The target is an N-acetyltransferase domain-containing protein.

Target sequence: MSWLPDDFVHPVSVPVPGTSLRLRPIREADTALDYPAVMGSRERLWEIFGPAWAWPGETMTYEEDRIDLLRHEKEIAAHQSFNYALLDQEETALFGCVYIDPPERTGSDGEISWWVVDDLAGGEVERALDAFVPQWIAADWPFQRPRYLGRDITWQDWLALPRATP

Starting nanobody, numbered sequentially along the chain: QVQLQESGGGLVQAGGSLRLSCAASGFTFRNYAMGWYRQAPGKEREFVAWILPSGSTYYADSVKGRFTISRDNAKNTVYLQMNSLKPEDTAVYYCARGGVGRGRDGIYWGQGTQVTVSS

Predicted structure:
């Protein structure tokens, strides 16, 4: 039925060790931070997510991003999926996102992916996030067989897996 | 309403070529990523190629160097030129229009065209 226990309470403020950044659930009101982060990193993000999600589109507007963030906010509240914004302490900029989704493919009970903005790609912040996310999932999330898309399986190989039974 | 109509599928010998076309209507074609996916018998639908409004292209590793995606914005049409075909390329090929948000729910699909590659 539900991919999460009925009594599960998702984390709402998660410091990322080794950085000055933290994760919290994204909100519609974050569009002013999210849009420039996504579009400023658009080409590299398309290489990562384009095959699976056809996102971020070259012509995506601010309003389209706002509608997308509103969907994320509603789904987080309903425990249907999760999008965590990577923010500085004063929330003046968005540096990336972590996605935690119900499995679309067999062999896992949670599908996790993440990105950082172009300025941080390949650097210390991304390495810290790469080390932290699996630890965070193991500590705070109920998954027994998490799958890390783009990390422990390529996006292309994930797309080839059988779909999970609804 | 969005409409995607594929054509150009058929039977071809291994090593041969086919060109698929997808005529699109019901949206501003030049603004959207257009692509191709395929579904082989008994397998899940898999990514083949995308072409963006800018003309930038992306390919699955299994088809790089053999397949070329292109678009004609004046005709609202996306093409897939398939060369050096292998039996493993046998599948129903679906035209795809990209979505507007993150997540798979934004992709619109055509009805598909069969490609069969005989050995």
């Amino acid at each position: 039925m539900s991919w999460l226990p009925d009594d599960f309470v998702h984390p709402v403020s998660v410091p990322v060790p080794g950085t000055s950044l933290r994760l919290r659930p994204i909100r519609e009101a974050d569009t002013a931070l999210d849009y420039p982060a996504v579009m400023g990193s658009r080409e590299r993000l398309w290489e990562i997510f384009g095959p699976a999600w056809a996102w971020p589109g070259e012509t995506m507007t601010y309003e389209e991003d706002r509608i997308d963030l509103l969907r994320h906010e509603k789904e987080i509240a309903a425990h249907q999926s999760f999008n965590y914004a990577l923010l500085d302490q004063e929330e003046t900029a968005l540096f990336g996102c972590v996605y935690i989704d119900p499995p679309e493919r067999t062999g896992s009970d949670g599908e996790i992916s993440w990105w950082v903005v172009d300025d941080l790609a390949g650097g210390e912040v991304e390495r810290a996030l790469d080390a932290f996310v699996p630890q965070w999932i193991a500590a705070d999330w109920p998954f027994q067989r998490p799958r890390y898309l783009g990390r422990d399986i390529t996006w292309q190989d994930w797309l080839a897996l059988p779909r999970a039974t609804p | 309403q969005v409409q995607l109509q594929e054509s150009g599928g058929g039977l071809v010998q291994a090593g041969g070529s086919l060109r698929l076309s997808c005529a699109a209507s019901g949206f501003t074609f030049r603004n959207y990523a257009m692509g191709w996916y395929r579904q082989a018998p008994g397998k899940e639908r898999e990514f083949v190629a995308w072409i963006l409004p800018s003309g930038s292209t992306y390919y699955a590793d299994s088809v790089k160097g053999r397949f070329t995606i292109s678009r004609d914005n004046a005709k609202n049409t996306v093409y897939l030129q398939m060369n050096s075909l292998k039996p493993e390329d046998t599948a129903v090929y679906y035209c795809a229009r990209g979505g507007v948000g993150r997540g798979r729910d934004g992709i619109y699909w055509g009805q598909g065209t069969q490609v069969t590659v005989s050995s």

All structures and outcomes here come from computed predictions, with no affinity measured.

The first mutant carries Leu52Tyr in the nanobody's CDR2, and it ranks lower than the starting design, which serves as the reference. Leu52 lies against the target's Trp46 and Glu58. With tyrosine the complex cannot be placed reliably, so there are no new contacts to inspect, but the larger ring may not fit where leucine does.

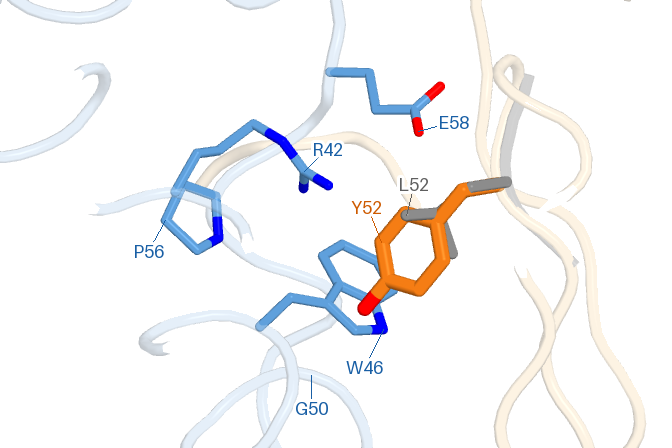
Leu52Tyr laid onto the reference pose near target Trp46 and Glu58, with the old side chain gray, the new one orange and target residues blue. Throughout, dashed lines are the polar contacts of just the one model drawn; the discussion ignores those that don't recur across predictions.

Arg102Leu, in CDR3, has a strongly negative predicted effect. Arg102 forms salt bridges with target Asp34, Asp65 and Asp68 and rests among Trp53, Trp55, His72 and Tyr99. It also hydrogen-bonds to that tyrosine and, through its backbone, to target Asp68 and Arg71. The mutant has no dependable pose. An acidic, aromatic pocket plausibly suits arginine's flat, charged tip, which leucine cannot imitate.

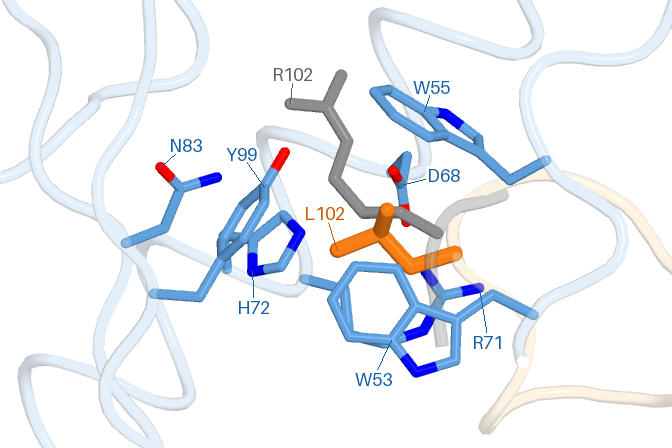
Arg102Leu among target Trp53, Trp55, Asp68, His72 and Tyr99.

With Leu52Phe in CDR2, the design ranks lower. As with tyrosine, the model settles on no clear arrangement to replace leucine's contacts with target Trp46 and Glu58. Phenylalanine lacks the hydroxyl, so the shape or bulk of the ring is the likelier difficulty in both mutants.

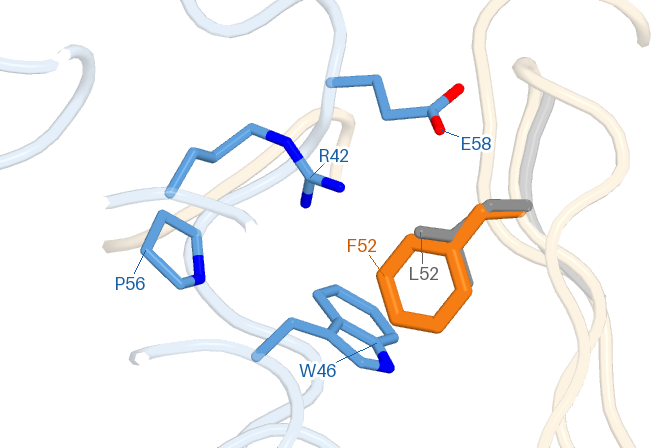
Leu52Phe laid onto the reference pose, beside target Arg42, Trp46, Pro56 and Glu58.

The predicted effect of Trp50Asn, also in CDR2, is negative. Trp50 presses against target Trp46 and Ala54 and hydrogen-bonds to the backbone of target Gly50. The mutant's placement is uncertain. Asparagine can donate a hydrogen bond too, but probably lacks the reach and broad nonpolar face needed here.

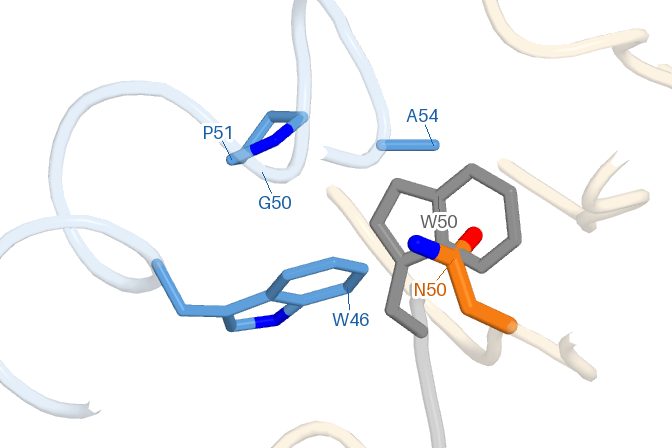
Trp50Asn with target Trp46, Gly50, Pro51 and Ala54.

Arg104Gln in CDR3 ranks higher. The binder's Arg104 lies against the target's Glu104 and forms a salt bridge with it. Glutamine instead hydrogen-bonds to target Arg163 and the backbone of target Ala52. A neutral amide may sit more easily than a positive charge near the target's arginines, even at the cost of an ion pair. This mutant becomes the reference.

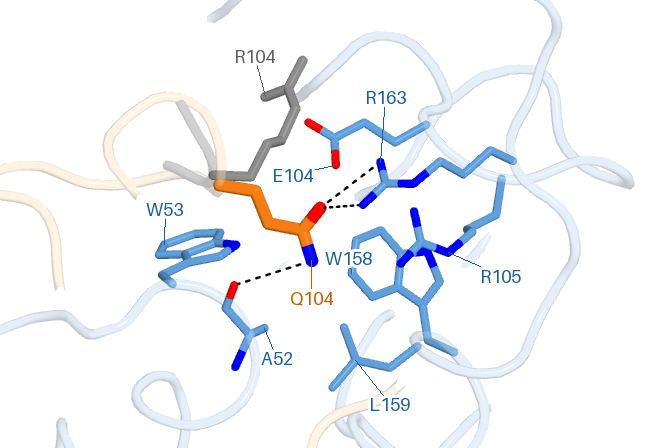
Arg104Gln near target Ala52, Glu104, Arg105 and Arg163.

At the same position, Gln104Ser has a positive predicted effect. Glutamine's bonds to target Ala52 and Arg163 give way to a hydrogen bond from serine to target Glu104. A short polar side chain has little flexibility to lose on binding, which may explain its advantage over both glutamine and arginine. Ser104 is carried forward.

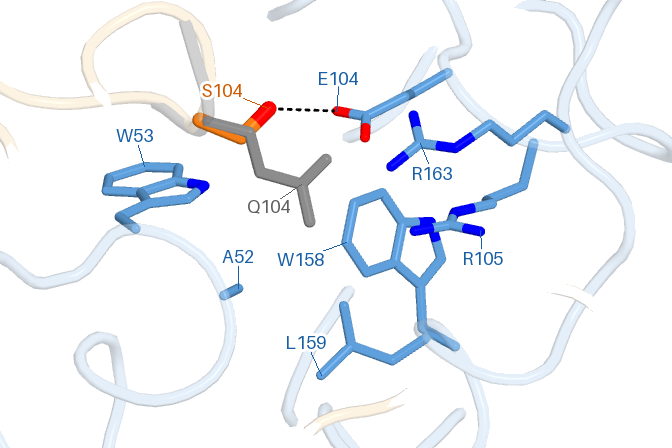
Gln104Ser with target Ala52, Glu104 and Arg163.

Ser104Tyr ranks lower than this new reference. The ring reaches target Leu159 and Arg163, but the hydrogen bond to target Glu104 disappears. Elsewhere, the binder's framework Glu44 loses its salt bridge to target Arg163, and binder Pro53 parts from target Thr59. The added bulk seems to disturb more than it contributes, and serine stays.

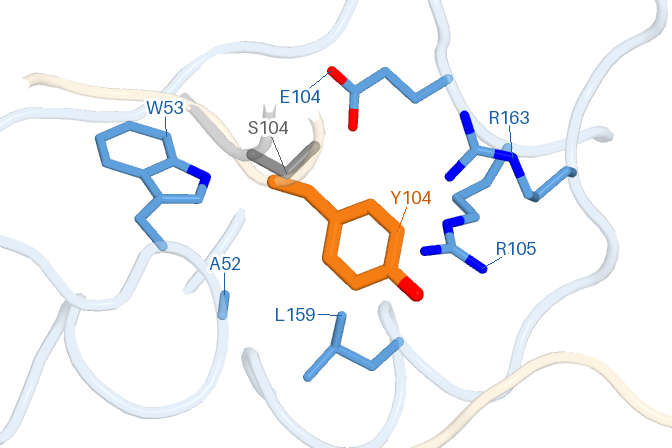
Ser104Tyr beside target Glu104, Leu159 and Arg163.

For Gly99Asp in CDR3, the predicted effect is strongly negative. Gly99 only grazes target Ala54, and the mutant gives no trustworthy pose, so contacts do not explain the drop. The loop may need glycine's backbone freedom or may not tolerate a charge here.

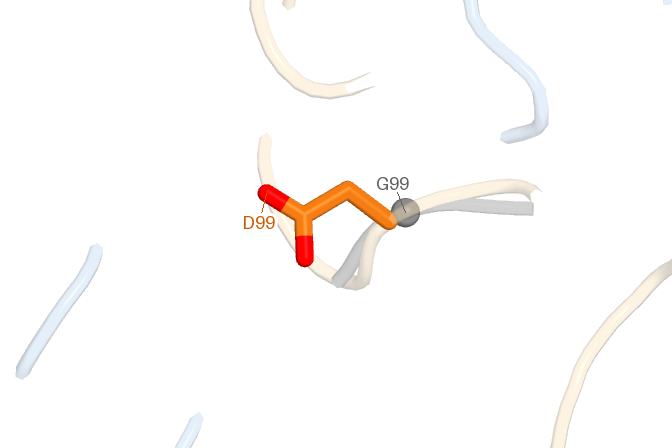
Gly99Asp, with no target residue near enough to be drawn.

The CDR2 substitution Leu52Ile ranks lower. Isoleucine keeps leucine's contact with target Trp46 but loses the one with Glu58. The side chains are equal in size and differ in where they branch. Together with the aromatic mutants, this suggests that the site selects for leucine's shape as well as its hydrophobicity.

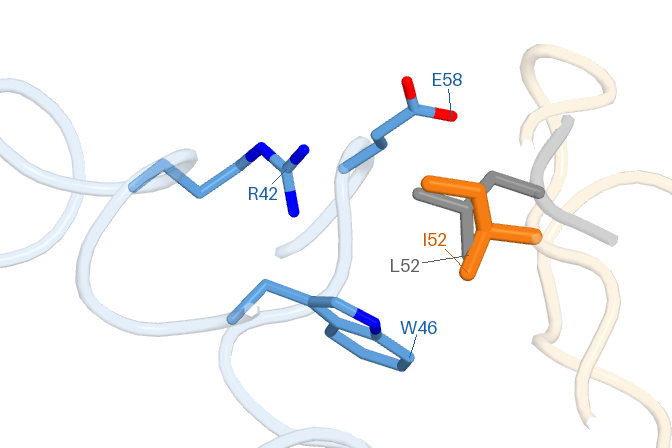
Leu52Ile next to target Arg42, Trp46 and Glu58.

Gly106Asn, in CDR3, gives a positive predicted effect. Glycine has no lasting contact with the target, while asparagine merely brushes target Arg71, and binder Pro53 loses touch with target Thr59. These contacts do not account for the gain, though replacing a glycine might steady the loop. Asn106 joins Ser104 in the reference.

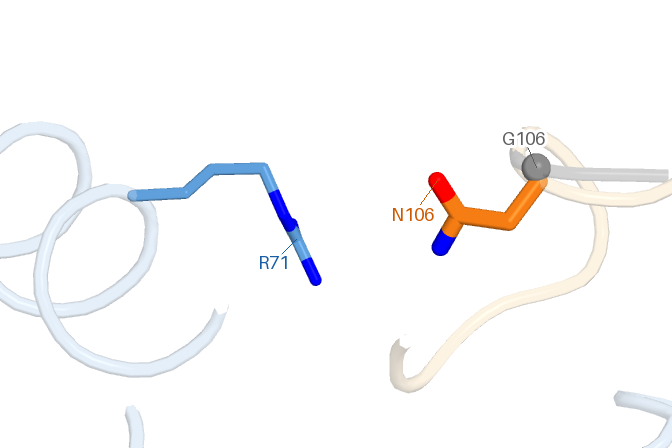
Gly106Asn and target Arg71.

The Ser54Asp mutant ranks far lower. In CDR2, Ser54 hydrogen-bonds to target Glu58 through both its backbone and its side chain. No convincing pose emerges with aspartate. Swapping a hydroxyl donor for a carboxylate would put like charges side by side, a likely reason for the loss.

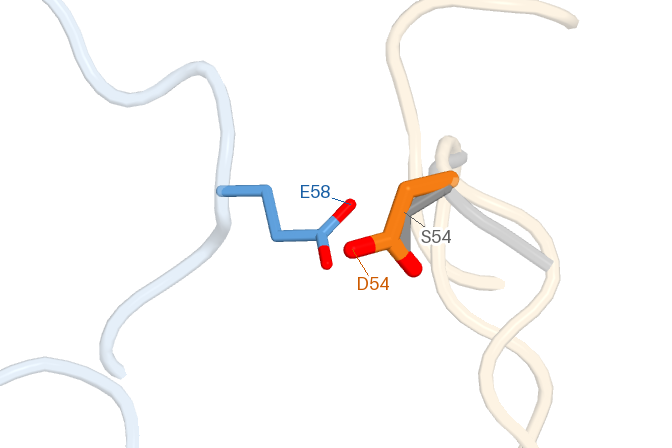
Ser54Asp laid onto the reference pose, next to target Glu58.

Gly101Thr in CDR3 is about neutral in predicted effect. Glycine lightly touches target Trp53, Trp55 and Asp68, whereas threonine settles against Asp68. There appears to be room for a small side chain, but the firmer contact brings no clear benefit. The reference keeps Gly101.

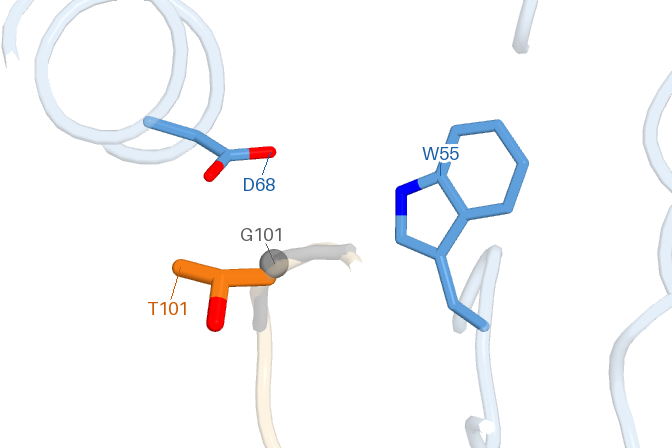
Gly101Thr with target Trp55 and Asp68.

One residue earlier in the loop, Val100Phe ranks higher. Valine contacts only target Glu64. Phenylalanine keeps that contact and extends across target Gly57, Thr59 and Met60, while binder Pro53 regains target Thr59. The ring probably covers a surface that valine is too short to reach. Phe100 is added to the reference.

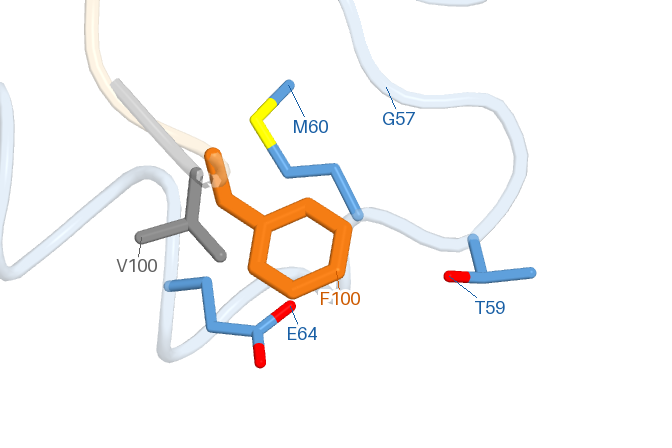
Val100Phe with target Gly57, Thr59, Met60 and Glu64.

Arg102Pro in CDR3 produces a large negative predicted effect. In the current reference, Arg102 occupies the same aromatic pocket as before, now with a salt bridge to target Asp101 and close to the like charge of target Arg71. Proline still touches target Trp53, Trp55 and Tyr99, but loses the salt bridge, the His72 contact and the backbone hydrogen bonds to Asp68 and Arg71. Binder Ala33 also separates from target Trp46, and binder Phe100 from target Gly57. As with leucine, a nonpolar side chain seems insufficient, and proline additionally restricts the backbone and removes its amide hydrogen.

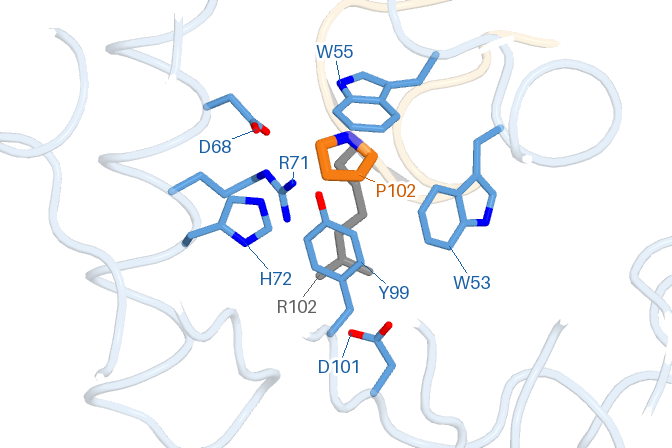
Arg102Pro among target Trp53, Trp55, Asp68, Arg71, Tyr99 and Asp101.

Pro53Asn, in CDR2, ranks far lower. Proline rests on target Glu58 and Thr59. Asparagine stays against Glu58 and adds a backbone hydrogen bond to it, but leaves Thr59, and binder Phe100 loses target Gly57 and Thr59. Proline's rigidity may help CDR2 and CDR3 meet this stretch of the target together.

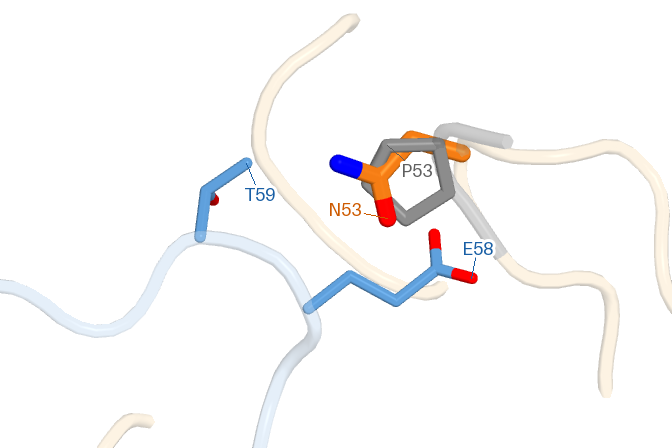
Pro53Asn beside target Glu58 and Thr59.

The predicted effect of Trp50Ile in CDR2 is strongly negative. Tryptophan's packing with target Trp46 and Ala54 and its hydrogen bond to target Gly50 all vanish. Isoleucine makes no consistent contact, and the nanobody adopts a different pose. Since neither a smaller polar residue nor a smaller hydrophobic one replaces it well, the indole probably helps set the binder's orientation.

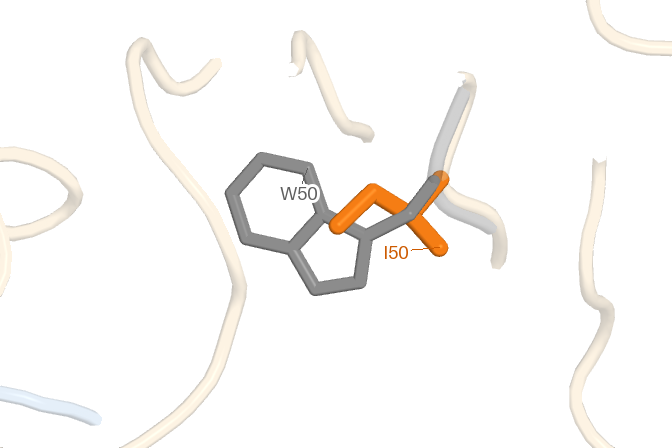
Trp50Ile, with the reference binder laid onto the mutant's pose and no target residue close enough to be drawn.

The best design overall carries Val100Phe, Arg104Ser and Gly106Asn, all in CDR3. It ranks far higher than the start, and its interface is predicted with confidence. In this complex, binder Asn106 hydrogen-bonds to the backbone of target Trp53 and Ala54, contacts not seen when the substitution first enters.

Final sequence: QVQLQESGGGLVQAGGSLRLSCAASGFTFRNYAMGWYRQAPGKEREFVAWILPSGSTYYADSVKGRFTISRDNAKNTVYLQMNSLKPEDTAVYYCARGGFGRGSDNIYWGQGTQVTVSS

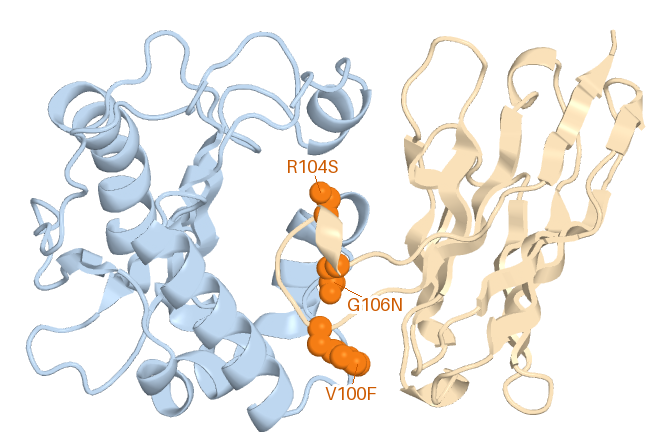
The whole final complex, with the target pale blue, the binder pale orange and the side chains that differ from the start as orange spheres.

Against this target, the predictions favor a binder with arginine at 102, in the aromatic and acidic pocket, and tryptophan at 50, against target Trp46. Around target Glu58 they favor leucine's shape at binder position 52, proline at 53 and serine's hydroxyl at 54. CDR3 does best with an aromatic ring at 100, a small neutral hydrogen-bonding residue at 104 and asparagine at 106, while 101 accepts glycine or threonine. The binder's Asn31, Ala33, Tyr37, Glu44, Phe47, Tyr58 and Ile107 also contact the target in the model, though their alternatives are untested.

The predictions disfavor aspartate at binder positions 54 and 99, leucine or proline at 102, smaller residues at 50, rings or isoleucine at 52, asparagine at 53, and long or bulky side chains at 104.